Engineer: The target is a ChrR-like cupin domain-containing protein from Actinomycetota: MDIFKVHEENLEWVPADFPRAQMKVLYMDTRGGGQILLLHFDPYCDMPAHVHASSGEAAYVLEGELRQEGPEGEEVYPKGSFAFYPAGVDHGPYFTAEEGCTIISIFDGPLM

The starting design is a 70-residue minibinder: MPPLGHLERFRAANGSLYTILAYGAAGRYYINLIDEDGIPVKALRFDEDATVEEVLAKMEEVKEETRAIQ

Predicted starting complex, target first:
Amino acid sequence: MDIFKVHEENLEWVPADFPRAQMKVLYMDTRGGGQILLLHFDPYCDMPAHVHASSGEAAYVLEGELRQEGPEGEEVYPKGSFAFYPAGVDHGPYFTAEEGCTIISIFDGPLM
Amino acid sequence: MPPLGHLERFRAANGSLYTILAYGAAGRYYINLIDEDGIPVKALRFDEDATVEEVLAKMEEVKEETRAIQ
């Protein structure tokens, strides 16, 4: 089995499934439906709460910040923040401010 | 739109390894062909009315063309 390589700089951003967000597909699992995505959220992007019934998601902030309203005010997740969302667990809503955000997301199964 | 997520690796006649990806996002289908150095050498964006069958047929066409590289 040969090593797969890609340089994200050579991939073009394509629109993601919601406004002001774009994605690059870095890798897809040929058997399990898993994916590795780079996701960019423009400044002042709103990301509604959602859930992945059939897959867990690992998410890591590469640049910028994700933000979320919490009971004690705004929570900020800067570069280096990591979360794992088990299948069936709601996550979000999130938003970005002036700096936007870029994350890597690793899904261990289909997005549905 | 019907979901699509396909990745396949294959060698051309000259022995070079290629990877082809076909996927959907935001109502459109895409194909990327990536060489062994990680450089996308072909990138296709399909019209919103393209069917999965058309995209898969185009993917096979790209694979056959690429397999013939000397």

Where do they meet?

Analyst: The site takes in the target's N-terminal loop, including Asp2 and Phe4, a mostly loop stretch from Asn10 to Asp17, and strand residues Met23, Val25, Tyr27 and Met28. The binder faces it with three strands and nearby loops. All structures and binding effects discussed here are computed predictions rather than measurements.

Engineer: Each trial makes a swap in the template, the best binder so far. What happens with valine in place of Thr19, on strand 2?

Analyst: Predicted affinity is far lower. Thr19 rests against the target's Phe4, whereas the valine variant has no reliable placement on the target. The two side chains are similar in shape, so threonine's hydroxyl may matter, though the contacts don't show how.

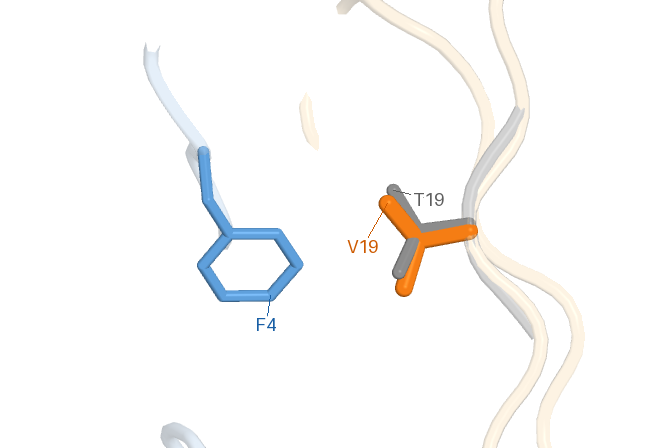
Valine (orange) in place of the binder's Thr19 (gray), with target Phe4 (blue). Throughout, dashed lines are the polar contacts of just the one model drawn; some don't hold up in repeat predictions, and the text doesn't count them.

Engineer: And glutamine in place of Arg9, on strand 1?

Analyst: That is predicted to strengthen binding, and Gln9 enters the template. Arginine hydrogen-bonds to the target backbone at Asp2 and Ile3 and lies against Asp2 and Phe4. Glutamine keeps the Asp2 bond and meets target Met1, while binder Leu21 gains contact with Phe4. A shorter, neutral amide may be enough where the partner is backbone.

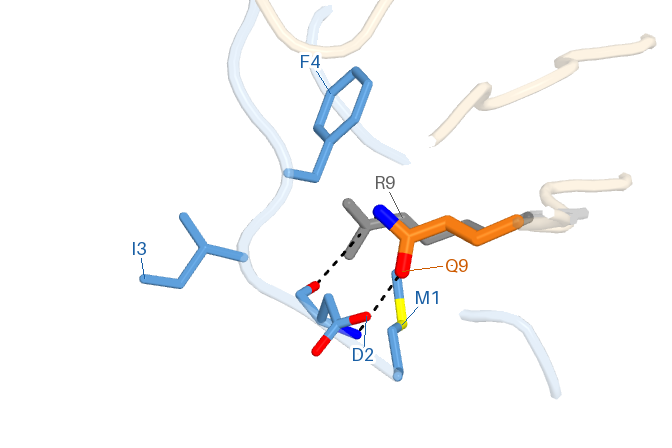
Glutamine in place of Arg9, with target Met1, Asp2, Ile3 and Phe4.

Engineer: What about serine in place of Ala25, on strand 2?

Analyst: The swap is computed to be favorable and is carried forward. Serine retains alanine's contact with target Met23 and adds a hydrogen bond to the backbone of target Pro15. That apparently outweighs two losses: binder Leu21 leaves target Phe4, and a backbone bond between binder Gly38 and target His7 disappears.

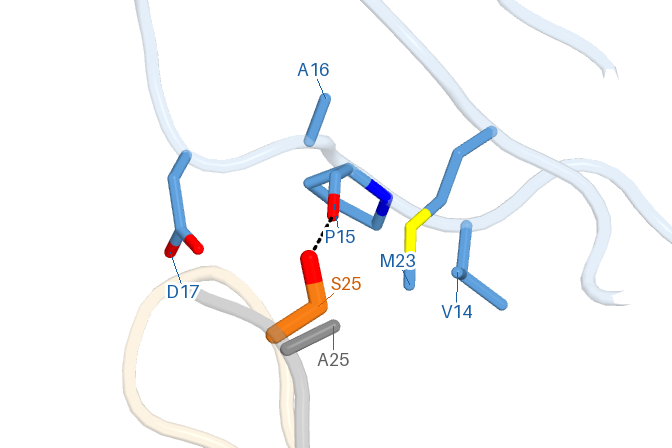
Serine in place of Ala25, with target Val14 to Asp17 and Met23.

Engineer: How does valine in place of Tyr23 fare, on the same strand?

Analyst: It is predicted to be highly deleterious. Tyrosine spreads across the target's Met23, Val25 and Met28, and with valine no convincing complex emerges. Valine is probably too short to cover that hydrophobic patch.

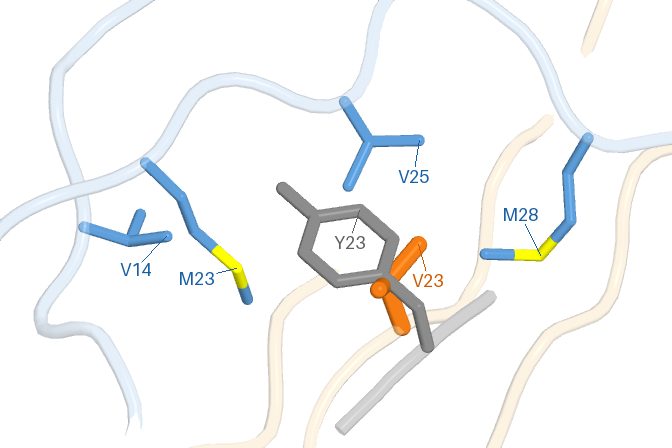
Valine in place of Tyr23, with target Val14, Met23, Val25 and Met28.

Engineer: What does glutamine in place of Gly5 do, on strand 1?

Analyst: It is predicted to weaken binding greatly. Glycine only grazes target Met28, while glutamine contacts target Met28 and Gln35 and bonds to the backbone of Gly33. Binder Arg45 also gains polar contacts with target Glu12 and Trp13. However, binder Ser25 loses both its partners, and Gln9 no longer sits against target Asp2. The added side chain may shift the binder away from more valuable contacts.

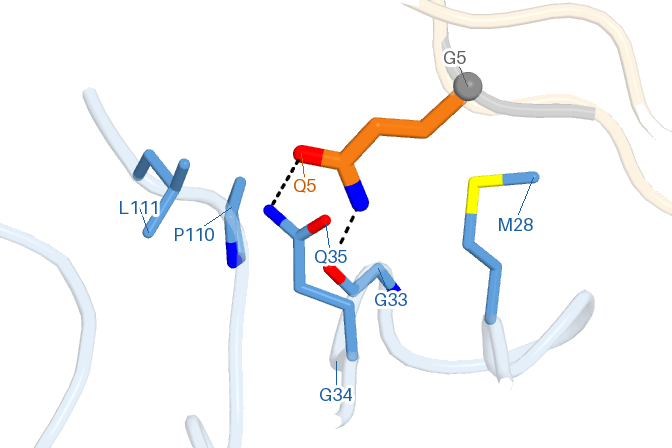
Glutamine in place of Gly5, with target residues including Met28, Gly33 and Gln35.

Engineer: And leucine in place of Tyr30, on strand 3?

Analyst: This is computed to be very unfavorable. Tyrosine leans on target Val14, but the leucine variant's bound position is uncertain. Hydrophobic character alone seems insufficient here.

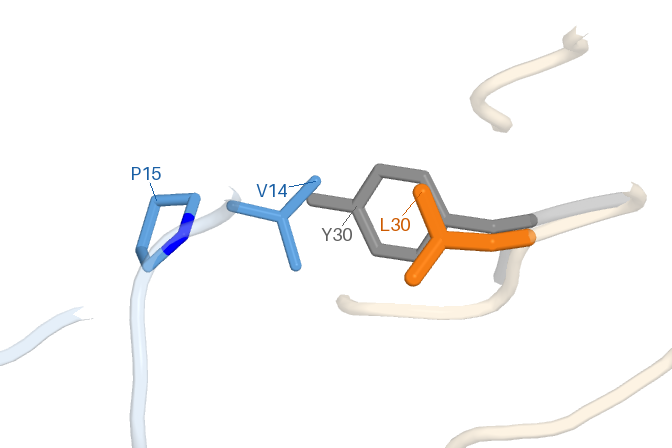
Leucine in place of Tyr30, with target Val14 and Pro15.

Engineer: What comes of leucine in place of Ser25?

Analyst: Predicted affinity is much lower. Serine bonds to the target's Pro15 backbone and touches Met23, whereas leucine leaves no dependable binding arrangement. Its side chain cannot make that bond and may be too bulky for a spot that accepts alanine and serine.

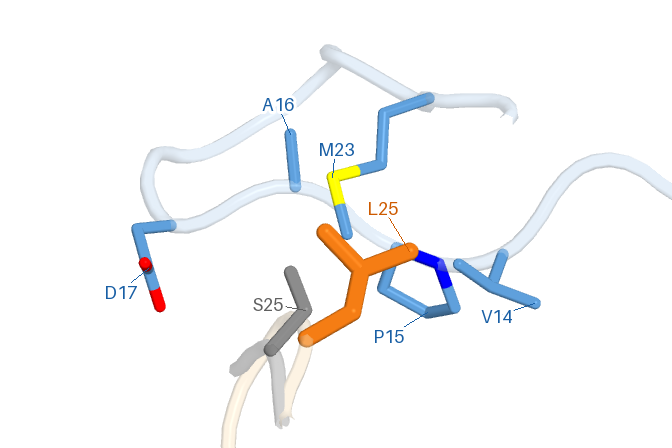
Leucine in place of Ser25, overlaid on the template's pose, with target Val14 to Asp17 and Met23.

Engineer: How about glutamine in place of Gly38, in a loop?

Analyst: The swap is predicted to be harmful. Glycine skims the target's Lys5, Val6, His7 and Asn10. Glutamine presses against the first two and hydrogen-bonds with the others, so the contacts don't explain the result. Perhaps the loop needs a backbone shape that glycine adopts more easily.

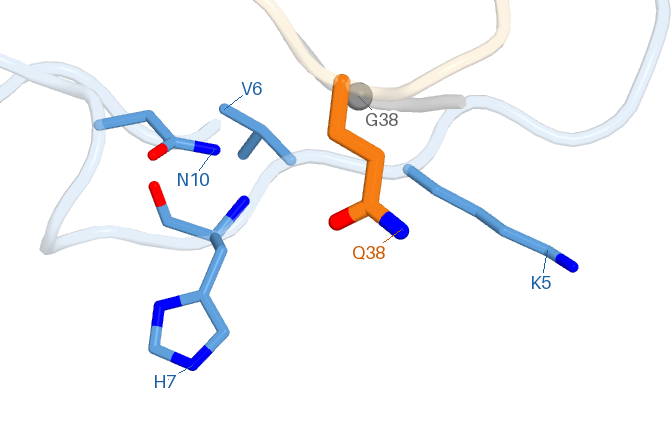
Glutamine in place of Gly38, with target Lys5, Val6, His7 and Asn10.

Engineer: And glutamine in place of Leu17, on strand 2?

Analyst: That is predicted to be neutral, and the template keeps leucine. Leucine lies against target Asp2, while glutamine only brushes Asp2 and Ile3. A nonpolar contact with a charged residue plausibly contributes little.

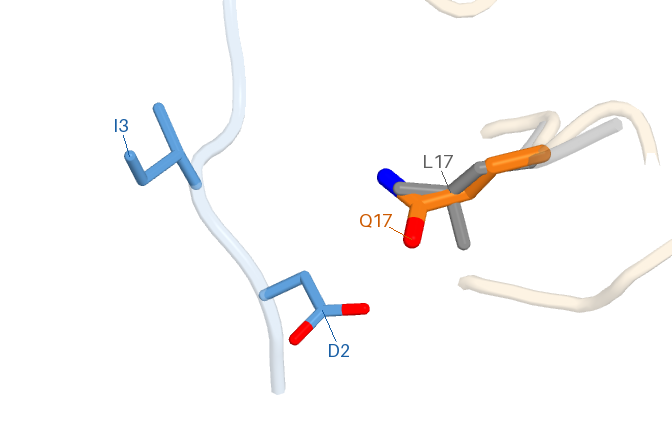
Glutamine in place of Leu17, with target Asp2 and Ile3.

Engineer: What happens with phenylalanine in place of Tyr23?

Analyst: It is predicted to weaken binding sharply. The ring still covers target Met23, Val25 and Met28, and binder Arg28 gains a bond to the target's Ala16 backbone. But binder Ser25 loses target Pro15 and Met23, and binder Ala26 also leaves Pro15. Only a hydroxyl has gone, which suggests that it helps seat this neighboring segment.

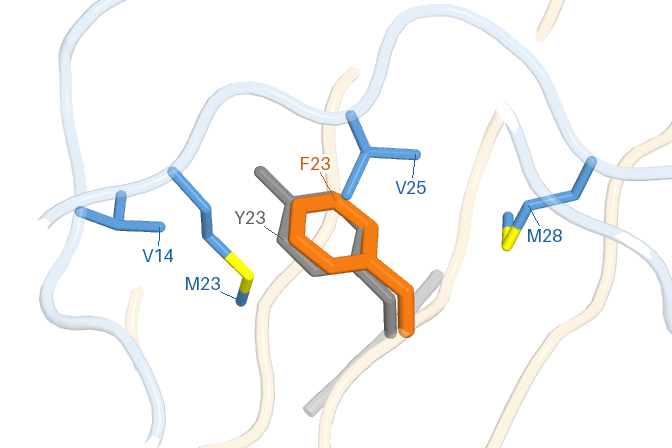
Phenylalanine in place of Tyr23, with target Val14, Met23, Val25 and Met28.

Engineer: What about tryptophan in place of Ala26, in the loop after strand 2?

Analyst: It is computed to be strongly unfavorable. Alanine touches target Pro15 and bonds through its own backbone to target Asp17. Tryptophan keeps both interactions and extends along the target from Ala16 to Pro19. Those contacts reveal no cause, though accommodating so large a ring may strain the loops.

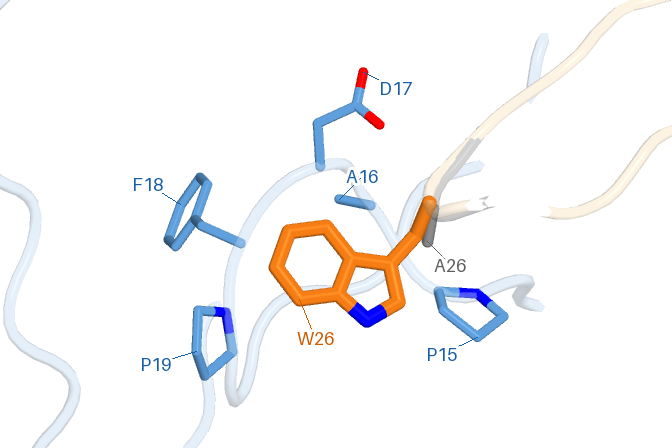
Tryptophan in place of Ala26, with target Pro15 to Pro19.

Engineer: And asparagine in place of Ile39, a loop residue?

Analyst: Predicted affinity is higher, so Asn39 joins the template. Isoleucine hardly reaches target Asn10, whereas asparagine hydrogen-bonds to it. The backbones of binder Asp37 and Gly38 also gain bonds to target His7, and binder Pro40 meets target Leu11. Giving Asn10 a polar partner appears to settle the whole loop.

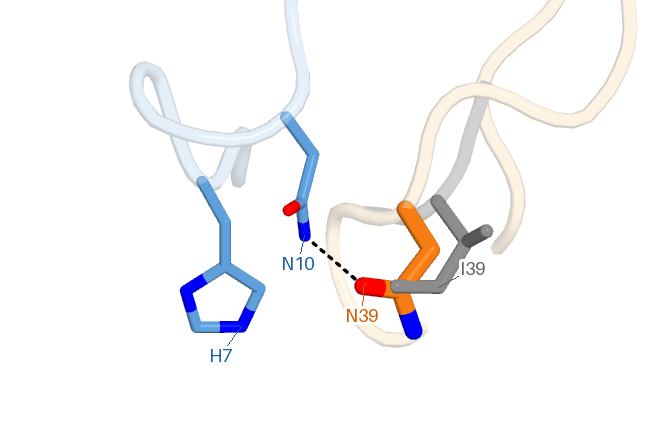
Asparagine in place of Ile39, with target His7 and Asn10.

Engineer: How does glycine in place of Ala26 fare?

Analyst: It is predicted to be harmless but no gain, so alanine stays. The contact with target Pro15 goes, while the backbone bond to target Asp17 remains. Taken with the tryptophan trial, this suggests that staying small matters more here than side-chain contact.

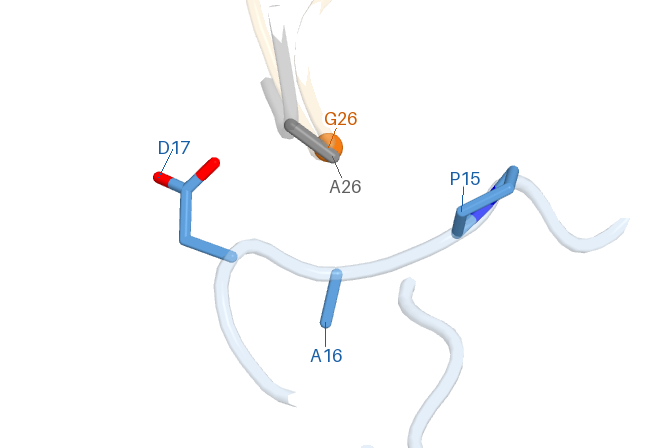
Glycine in place of Ala26, with target Pro15, Ala16 and Asp17.

Engineer: What does methionine in place of Thr19 do?

Analyst: This swap is predicted to be deleterious. Both residues sit against target Phe4, leaving the difference unexplained. Methionine, like valine, lacks a hydroxyl, which fits a possible role for that group.

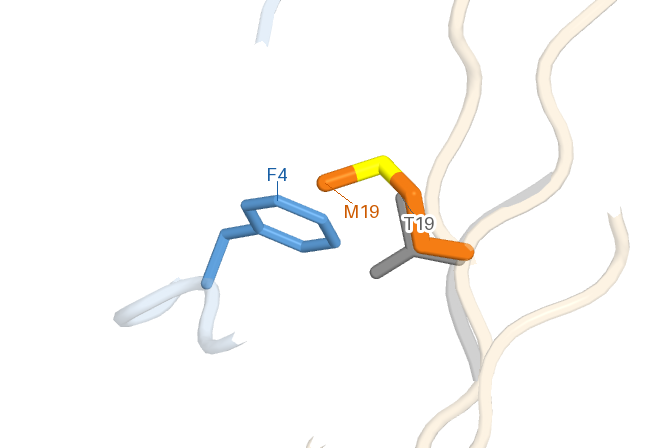
Methionine in place of Thr19, with target Phe4.

Engineer: And tryptophan in place of Tyr23?

Analyst: It is predicted to be very harmful. Tyrosine's fit over target Met23, Val25 and Met28 gives way to a complex that cannot be modelled with confidence. Alongside valine and phenylalanine, this implies that both ring size and hydroxyl count.

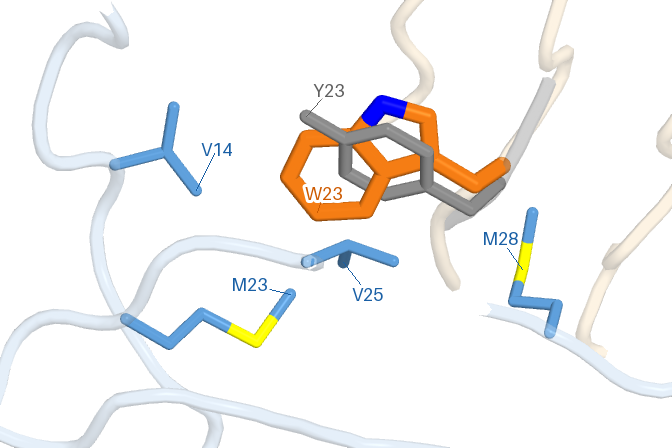
Tryptophan in place of Tyr23, overlaid on the template's pose, with target Val14, Met23, Val25 and Met28.

Engineer: What about methionine in place of Ile34, on strand 3?

Analyst: Predicted affinity is far lower. Isoleucine spans target Phe4 and Val6, but methionine holds only Phe4. Binder Leu21 and Pro40 also lose target Met28 and Leu11, respectively, although Gln9 gains a bond to the target's Ile3 backbone. The branched, less flexible isoleucine probably fills this space better.

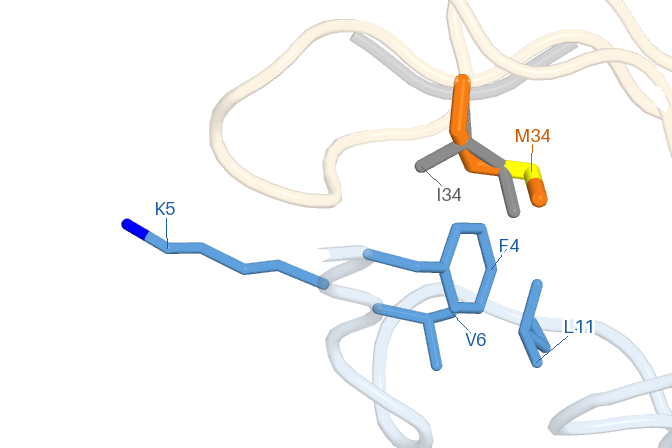
Methionine in place of Ile34, with target Phe4, Lys5, Val6 and Leu11.

Engineer: How about lysine in place of Arg11, on strand 1?

Analyst: Predicted affinity is about the same, and arginine is retained. Its salt bridge to target Asp2 vanishes, lysine finds no lasting partner, and binder Leu17 loses Asp2 as well. The bridge seems dispensable, as is common for charge pairs exposed to water.

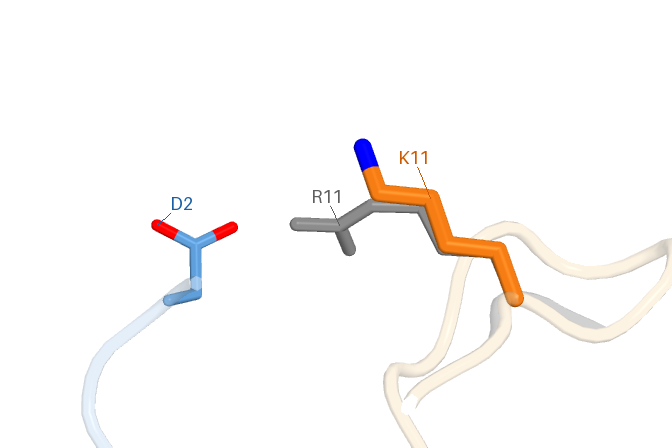
Lysine in place of Arg11, with target Asp2.

Engineer: And methionine in place of Tyr30?

Analyst: That is computed to be highly unfavorable. Methionine still touches target Val14, and binder Arg45 picks up target Glu12 and Trp13. Yet binder Ser25 loses target Pro15 and Met23, and Ala26 parts from Pro15. Given the leucine result too, tyrosine may hold this region in a way that aliphatic side chains cannot.

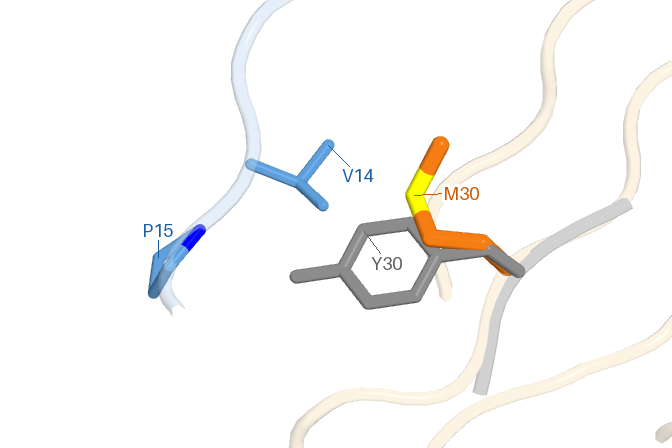
Methionine in place of Tyr30, with target Val14 and Pro15.

Engineer: Which design comes out best overall?

Analyst: The one with glutamine in place of Arg9, serine in place of Ala25 and asparagine in place of Ile39. Its predicted affinity is far higher than the starting design's, and its interface is modelled with confidence. Its sequence is: MPPLGHLEQFRAANGSLYTILAYGSAGRYYINLIDEDGNPVKALRFDEDATVEEVLAKMEEVKEETRAIQ

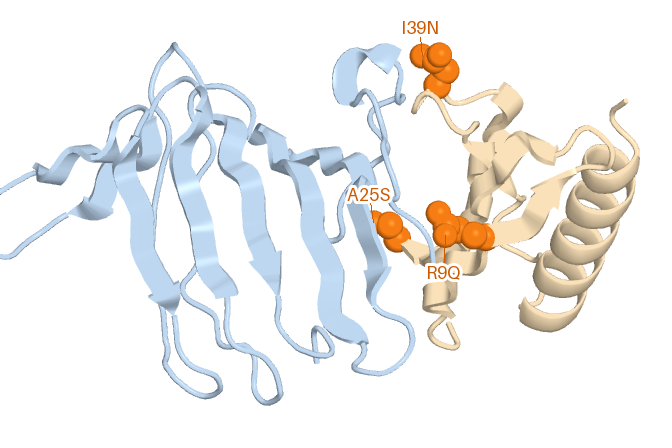
The final complex, with the target pale blue, the binder pale orange and the side chains that differ from the start as orange spheres.

Engineer: So what does this target want from a binder?

Analyst: The predictions favor closely fitted side chains over its hydrophobic residues: binder Tyr23 across target Met23, Val25 and Met28, Tyr30 on target Val14, Ile34 on target Phe4 and Val6, and Thr19 beside that same Phe4. Around these, they favor modest, neutral hydrogen-bonding residues: Gln9 for the target's Asp2 backbone, Ser25 for its Pro15 backbone and Asn39 for its Asn10. Binder positions 11 and 17 look more forgiving, and position 26 accepts alanine or glycine.

They argue against replacing either tyrosine, even with a close relative at position 23, and against bulk at binder positions 5, 25, 26 and 38. Extra contacts alone are a poor guide, especially when they come at the cost of Ser25's hold on the target's Pro15 and Met23.